The target was a phage head closure protein from Viridibacillus.

Target sequence: MDEFPHEVIIQSLEAVYDDSGGFEEKWVTIDTIDAFVDTPTSDESFKAQQLQTKLDRFMYYEYRDDLTADMRILFGAEVYEFAGDPMDQGGMNEKMRVPLKKVKSNSQDNV

Starting minibinder sequence: SDEYLDLVVLIGREGDERERRLAVRALRRAIIKGKISEEVLEELRDLALRENPENAEIIERNFKSLFKSYIRMKAQREANQ

The two are predicted to dock like this:
């Protein structure tokens, strides 16, 4: 229960074709899950900076094998893309972790 | 109902993670669209376990996740009526 206190919406980029022979890619919601979106440790942030990779958060979630590195999540008003492959924590098929990078919103925060 | 049987076979197969991943994703999509009852989902899990008992751990964990998606879908539809 307390292990995954956050609700996140998972999206995949899918091609949508129109009648004119063109297509566009759209983010399609594929699930809503309970997860834990956490801040990297200072060591993890430092290593990502040394590798010139953006790492803003980690997401932990219960084991499943249908999430891939080309996905993103919606967490509240924030959008995070996966910054790498989901990885099985501890190797026992119990808990996954995926690195996240925050993406700038296309909309203004006009609350 | 018989359209999901091929997906169940793929979910239980070891050694082809891409095919299993796509099958789980397809079944979850059907669940979220409300096309699968709880009873049918239980039958599909039981079938997967019978067809590939050596892979029970992988099957159980993926179906546990699928059932959570079902429960969330039901709760959302009840809240929206």
């Amino acid at each position: 229960m307390d292990e995954f206190p956050h609700e996140v919406i998972i999206q995949s980029l899918e091609a949508v074709y129109d009648d004119s022979g063109g297509f566009e890619e759209k983010w399609v919601t594929i699930d809503t899950i309970d997860a834990f979106v956490d801040t990297p440790t200072s060591d993890e942030s430092f290593k990502a900076q040394q590798l010139q990779t953006k790492l803003d958060r980690f997401m932990y979630y219960e084991y499943r094998d249908d999430l891939t590195a080309d996905m993103r999540i919606l967490f509240g008003a924030e959008v995070y893309e996966f910054a790498g492959d989901p990885m099985d924590q501890g190797g026992m098929n119990e808990k996954m972790r995926v690195p996240l990078k925050k993406v700038k919103s296309n909309s203004q925060d006009n609350v | 109902s018989d359209e999901y049987l091929d997906l169940v076979v793929l979910i239980g197969r070891e050694g082809d993670e891409r095919e299993r991943r796509l099958a789980v994703r397809a079944l979850r999509r059907a669940i979220i669209k409300g096309k699968i009852s709880e009873e049918v989902l239980e039958e599909l899990r039981d079938l997967a376990l019978r067809e590939n008992p050596e892979n029970a751990e992988i099957i159980e964990r993926n179906f546990k996740s699928l059932f959570k998606s079902y429960i969330r879908m039901k709760a959302q539809r009840e809240a929206n009526q």

All structures and all shifts in binding described here were predicted by computation, and none was checked by experiment.

## Design 1: positions 20 and 72

The binder mutations p.Arg20Val, in helix 2, and p.Arg72Ala, in helix 4, were made together. The starting design, which served as the template, could not be placed reliably on the target, so neither arginine had known contacts. The variant scored below the template. It had no dependable pose either, leaving no structural explanation for the decline.

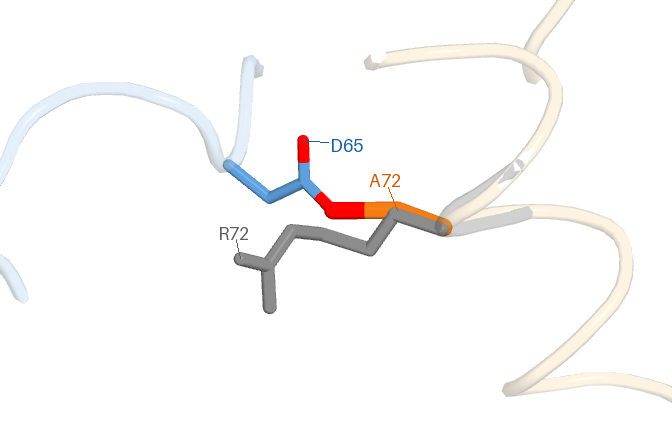
The p.Arg72Ala site near target Asp65, with the old binder laid onto the new pose, the old side chain in gray, the new one in orange and target residues in blue. Each close-up shows one of several predicted models, with close polar atoms joined by dashes; only those that persist from model to model count as bonds in the text.

## Design 2: positions 21 and 72

Next, p.Arg21Tyr and p.Arg72Tyr put aromatic rings in place of arginines on helices 2 and 4, again with no contacts to go by. Computed binding went down, and the placement stayed uncertain. Like design 1, this one gave up positive charge, which may have mattered against an acidic target.

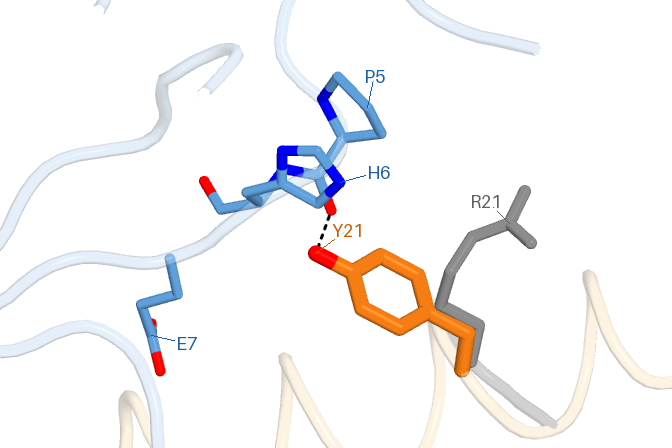
The p.Arg21Tyr site with target Pro5, His6 and Glu7, the old binder laid onto the new pose.

## Design 3: positions 28 and 62

The pair p.Arg28Asn and p.Asn62Arg in effect moved an arginine from helix 2 to helix 4. Neither original residue had an identifiable partner. The calculation disfavored the exchange. No trustworthy pose emerged, and since the net charge was unchanged, overall charge alone could not account for the result.

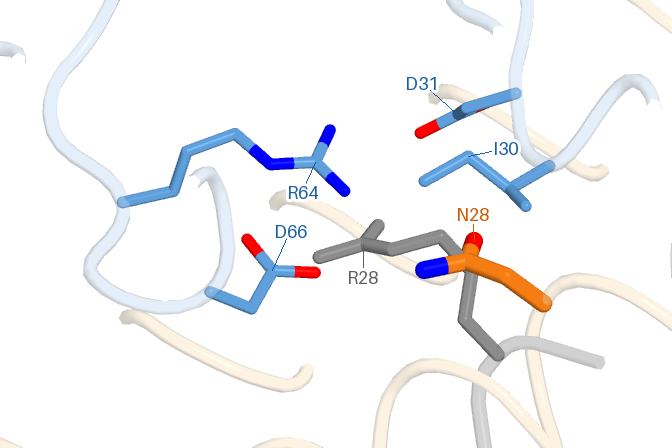
The p.Arg28Asn site with target Ile30, Asp31, Arg64 and Asp66.

## Design 4: position 61

In helix 4, p.Arg61Lys exchanged one basic side chain, whose contacts were unknown, for another. This design was expected to be a stronger binder, and it became the template.

The complex now had a well-defined pose. Lys61 lay against target Tyr63 and Asn93, hydrogen-bonded to the Asn93 backbone and formed a salt bridge with target Glu94. Because the charge was conserved, shape was the likely difference: a slender chain ending in a compact amine may have fitted between these loops better than a broad guanidinium group.

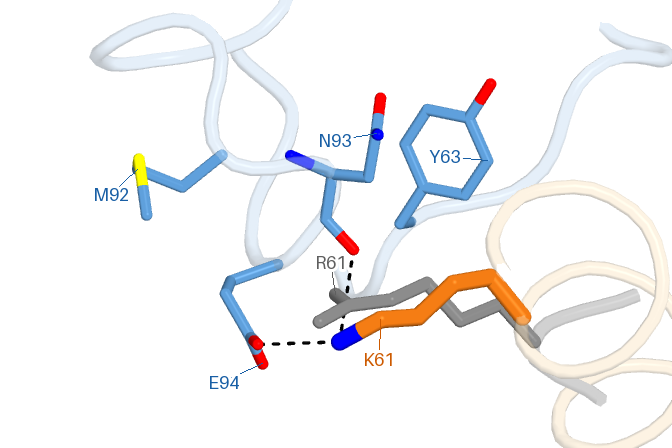
The p.Arg61Lys site with target Tyr63, Met92, Asn93 and Glu94.

## Design 5: position 65

The mutation p.Ser65Ile enlarged a helix 4 residue that only grazed target Tyr63 and Arg64. Computed binding fell sharply, and the binder could no longer be placed with confidence. A branched hydrophobic side chain probably crowded the target's polar loop, so the light touch of serine need not have meant there was room to spare.

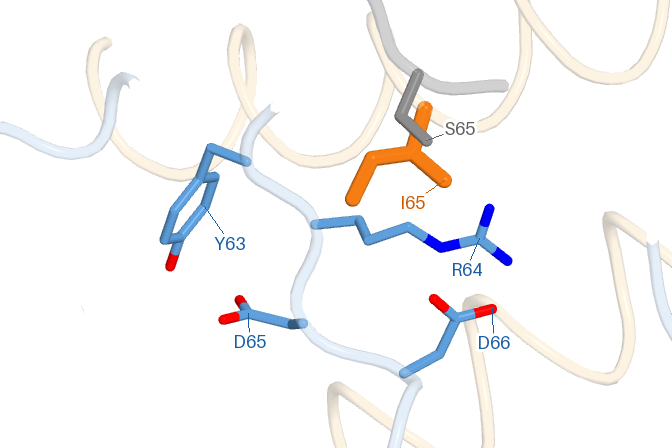
The p.Ser65Ile site with target Tyr63, Arg64, Asp65 and Asp66, the variant laid onto the earlier design's pose.

## Design 6: position 64

With p.Lys64Glu, the charge was reversed on a helix 4 lysine that rested against target Glu62 and formed a salt bridge with it. The design scored below the template and had no reliable pose. The likely cause was the loss of that ion pair, with two carboxylates left to face each other.

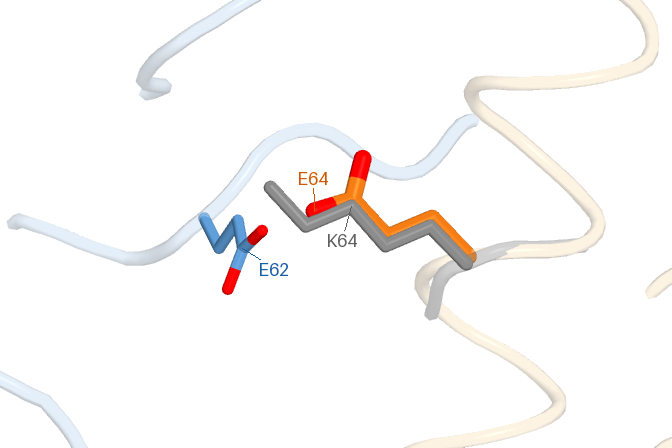
The p.Lys64Glu site with target Glu62, the variant laid onto the earlier design's pose.

## Design 7: positions 64 and 65

Here p.Lys64Gln neutralized the partner of target Glu62, while p.Ser65Ile again replaced the serine beside target Tyr63 and Arg64. The combination was strongly disfavored by the calculation, and its pose was uncertain. Isoleucine alone had caused a large drop in design 5, so little could be learned about glutamine except that it offered no rescue.

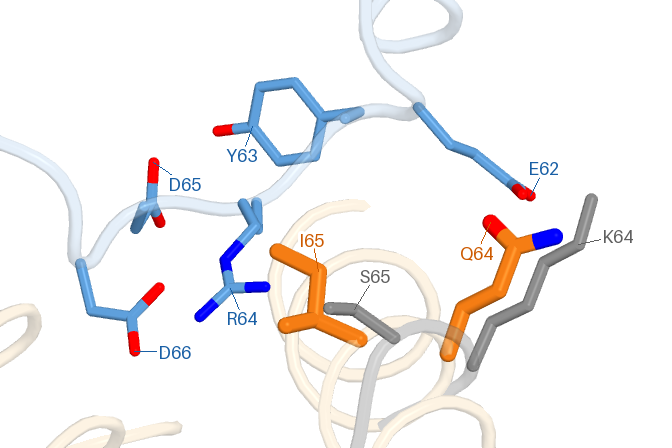
The p.Lys64Gln and p.Ser65Ile sites with target Glu62 through Asp66, the variant laid onto the earlier design's pose.

## Design 8: position 24

On helix 2, p.Val24Leu lengthened a hydrophobic side chain that touched target Asp66. The result was expected to be a much stronger binder and took over as the template, carrying Lys61 with it.

Leu24 reached target Asp65 as well as Asp66. Contacts also appeared on helix 4, where binder Ile58 settled against target Tyr63 and Asn93, and Lys61 gained a hydrogen bond to the backbone of target Met92. Leucine's longer reach, perhaps with its greater preference for a helix, seemed to seat the whole binder better. Even an acidic loop offers carbon atoms for a nonpolar side chain to lean on.

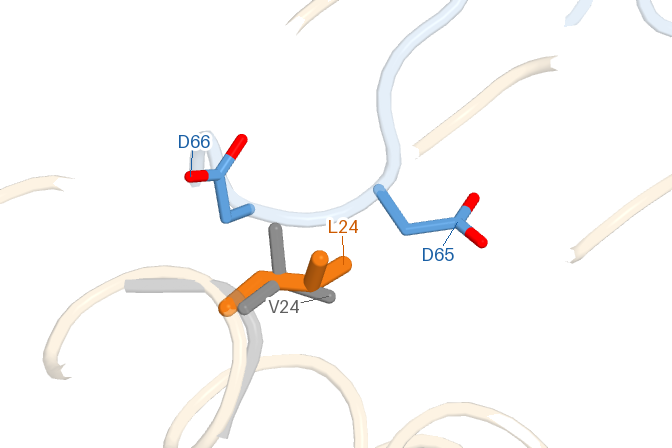
The p.Val24Leu site with target Asp65 and Asp66.

## Design 9: position 28

This time p.Arg28Asn was made alone. On helix 2, Arg28 formed salt bridges with target Asp31 and Asp66 and lay against target Asp31 and Arg64, despite sharing the latter's charge. The variant scored far below the template and lost its defined pose. Short, neutral asparagine presumably could not span the two aspartates, and their attraction appeared to outweigh any repulsion from target Arg64.

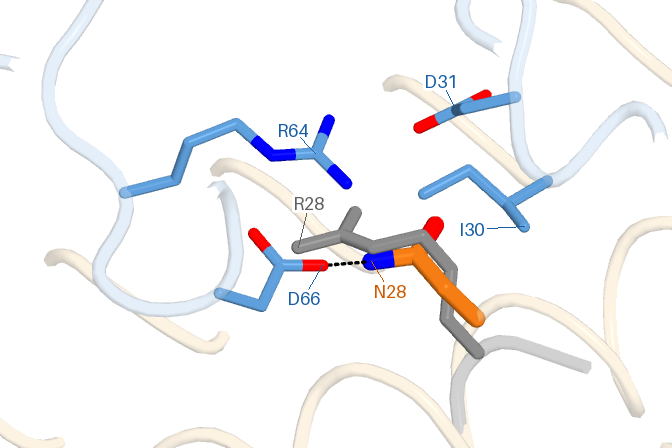
The p.Arg28Asn site with target Ile30, Asp31, Arg64 and Asp66.

## Design 10: positions 24 and 69

The mutation p.Leu24Arg replaced the leucine lying on target Asp65 and Asp66, and p.Ser69Leu replaced a helix 4 serine hydrogen-bonded to target Asp31. Computed binding dropped steeply, and no credible pose remained. Arginine might have disturbed a snug fit despite its complementary charge, while leucine could not supply the serine's hydrogen bond. Either mutation, or both, could have been responsible.

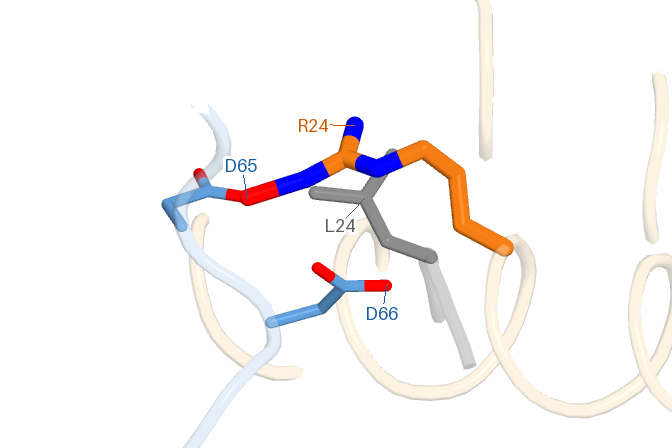
The p.Leu24Arg site with target Asp65 and Asp66.

## Design 11: positions 28 and 29

Neighboring arginines on helix 2 were changed by p.Arg28Gln and p.Arg29Glu. The first had bridged target Asp31 and Asp66, and the second had paired with target Glu14. This design was expected to be a far weaker binder. Its placement was unreliable, plausibly because it both removed those attractions and brought an acid toward target Glu14. The two effects could not be separated, though design 9 suggested that losing Arg28 might have sufficed.

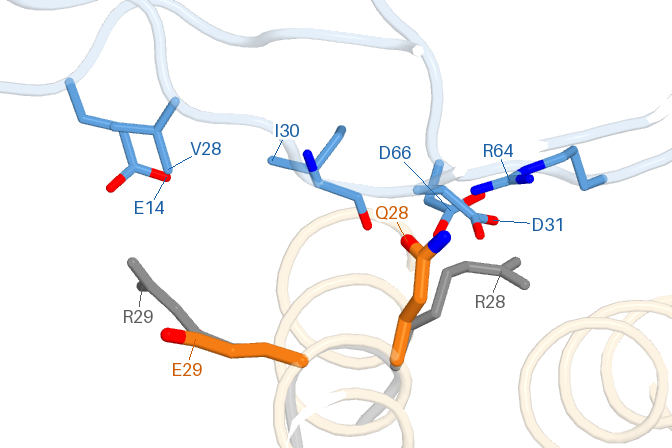
The p.Arg28Gln and p.Arg29Glu sites with target Glu14, Val28, Ile30, Asp31, Arg64 and Asp66, the variant laid onto the earlier design's pose.

## Design 12: positions 54 and 72

The mutation p.Glu54Gly, at a binder loop residue with no persistent target contact, came with p.Arg72Lys in helix 4. Arg72 formed salt bridges with target Glu7 and Asp34, lay along target Thr32 and Ile33, and hydrogen-bonded to the Thr32 backbone. The calculation favored the pair, and both entered the template.

Lys72 kept the salt bridges and the packing but lost the backbone hydrogen bond, and Gly54 made no lasting contact. The contacts therefore did not explain the gain. Removing an acid or freeing the loop might have helped, but neither mutation was tested alone.

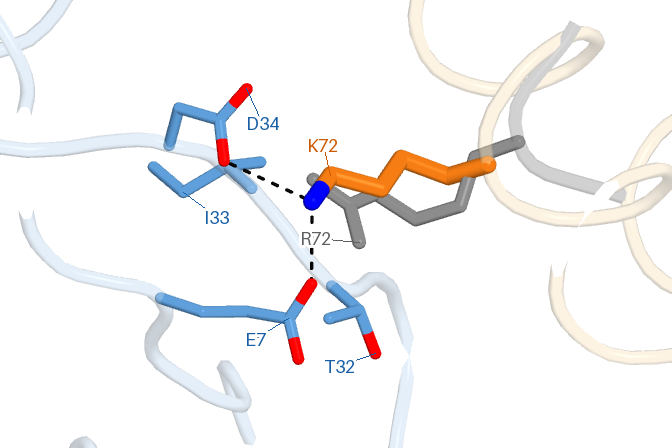
The p.Arg72Lys site with target Glu7, Thr32, Ile33 and Asp34.

## Design 13: position 58

In helix 4, p.Ile58Arg replaced the isoleucine resting on target Tyr63 and Asn93. Computed binding was essentially unchanged, and the template was retained. Arg58 still leaned on the tyrosine but no longer on the asparagine. Its long aliphatic stem could apparently stand in for isoleucine, with the added charge perhaps offsetting the lost contact.

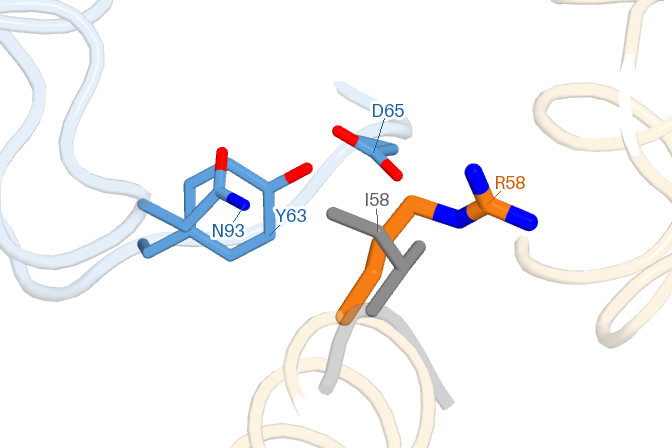
The p.Ile58Arg site with target Tyr63, Asp65 and Asn93.

## Design 14: positions 57 and 58

Now p.Ile58Arg was joined by p.Glu57Asp. In the template, Ile58 contacted target Tyr63 and Asn93, while Glu57 merely brushed target Met92 and Asn93. The design scored above the template and replaced it, carrying both mutations forward.

Asp57 hydrogen-bonded to target Asn93, and Arg58 again lay on target Tyr63. Since the arginine alone had made little difference, the gain pointed to the aspartate, at least alongside Arg58. The shorter side chain probably held its carboxylate at a better distance from the asparagine.

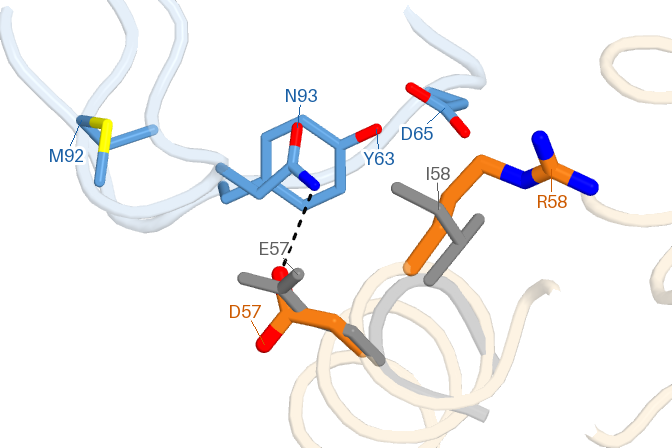
The p.Glu57Asp and p.Ile58Arg sites with target Tyr63, Asp65, Met92 and Asn93.

## Design 15: positions 32 and 58

The mutation p.Ile32Lys changed a helix 2 residue that touched target Asp31, and p.Arg58Glu reversed the charge of the residue on target Tyr63. Together they were disfavored by the calculation.

Lys32 gained a salt bridge with target Asp31 and a hydrogen bond to the backbone of target Thr32, but Glu58 left the tyrosine and sat near the like-charged target Asp65. Helix 2 also rearranged its contacts. Binder Arg21 gained packing and a salt bridge with target Asp65, and binder Arg25 traded its hydrogen bond to target Ser12 for one to the target Asp66 backbone. Meanwhile, Leu24 came off target Asp65, and Arg28 lost its packing on target Asp31. Repulsion and lost packing may have outweighed the new bonds, although neither mutation could be blamed individually.

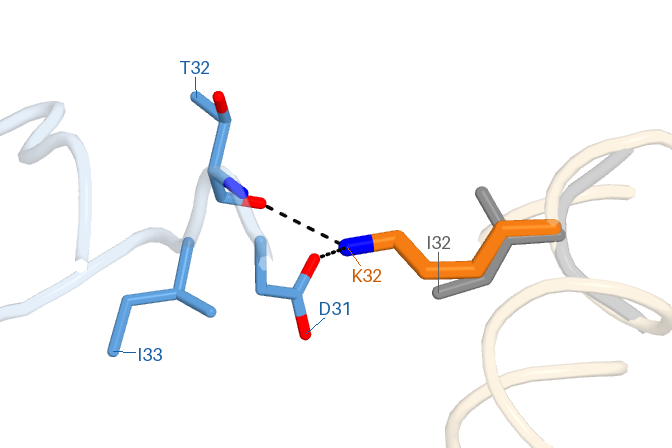
The p.Ile32Lys site with target Asp31, Thr32 and Ile33, the old binder laid onto the new pose.

## Design 16: positions 6 and 69

Two conservative mutations were combined: p.Asp6Glu, at a helix 1 position with no regular target contact, and p.Ser69Thr, at the serine hydrogen-bonded to target Asp31. The design scored about level with the template and was not adopted. Glu6 made no steady contact either. Thr69 kept the hydrogen bond and added packing on target Asp31, but binder Ile32 lost its contact with that residue, so the changes may have canceled.

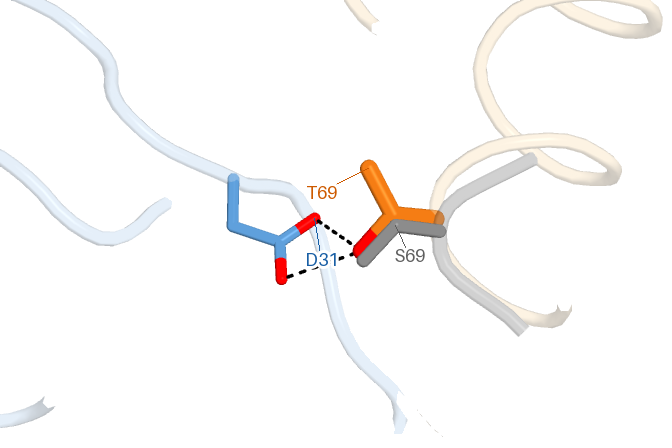
The p.Ser69Thr site with target Asp31.

## Design 17: position 69

The mutation p.Ser69Thr was then made by itself, again replacing the serine bonded to target Asp31. Computed binding hardly moved, and the template stayed. Once more threonine preserved the bond and lay against the aspartate while binder Ile32 lost contact. Either hydroxyl side chain evidently served, and the comparison suggested that p.Asp6Glu had been neutral too.

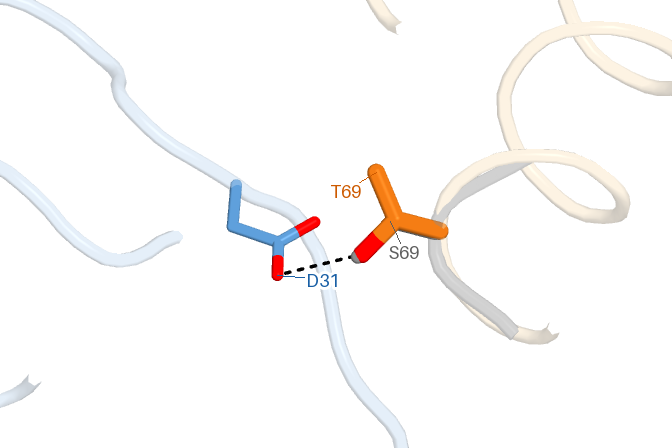
The p.Ser69Thr site, made alone, with target Asp31.

## The best design and what the target wanted

Design 14 was the best overall. It carried p.Val24Leu, p.Glu54Gly, p.Glu57Asp, p.Ile58Arg, p.Arg61Lys and p.Arg72Lys, had a confidently modelled interface, and was expected to be a far stronger binder than the starting design.

Final sequence: SDEYLDLVVLIGREGDERERRLALRALRRAIIKGKISEEVLEELRDLALRENPGNADRIEKNFKSLFKSYIKMKAQREANQ

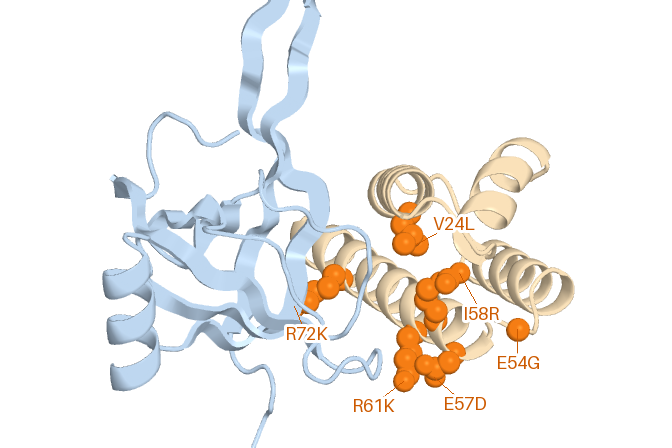
The whole final complex, with the target in pale blue, the binder in pale orange and side chains that differ from the start as orange spheres.

The predictions favored basic side chains on binder helices 2 and 4, matched to the target's acids. The clearest support was for Arg28 between target Asp31 and Asp66, Lys64 against target Glu62, and lysine rather than arginine at 61, reaching target Glu94 and the backbone of Met92 and Asn93. Further salt bridges joined binder Arg20 to target Asp65, Arg29 to target Glu14, Lys68 to target Glu62, and Lys72 to target Glu7 and Asp34. Binder Arg21, Arg25 and Asn62 added contacts around target Asp65 and Asp66. None of these further positions was tested in isolation.

Among those charges, the calculations favored a close fit: leucine at 24 on target Asp65 and Asp66, isoleucine or arginine at 58 on target Tyr63, aspartate at 57 (tested with Arg58) for target Asn93, and serine or threonine at 69 for target Asp31. They argued against isoleucine in place of the small Ser65, a neutral residue at 28 and an acid at 64. Less certainly, since these came only in pairs, they disfavored acids at 29 and 58, arginine at 24 and leucine at 69.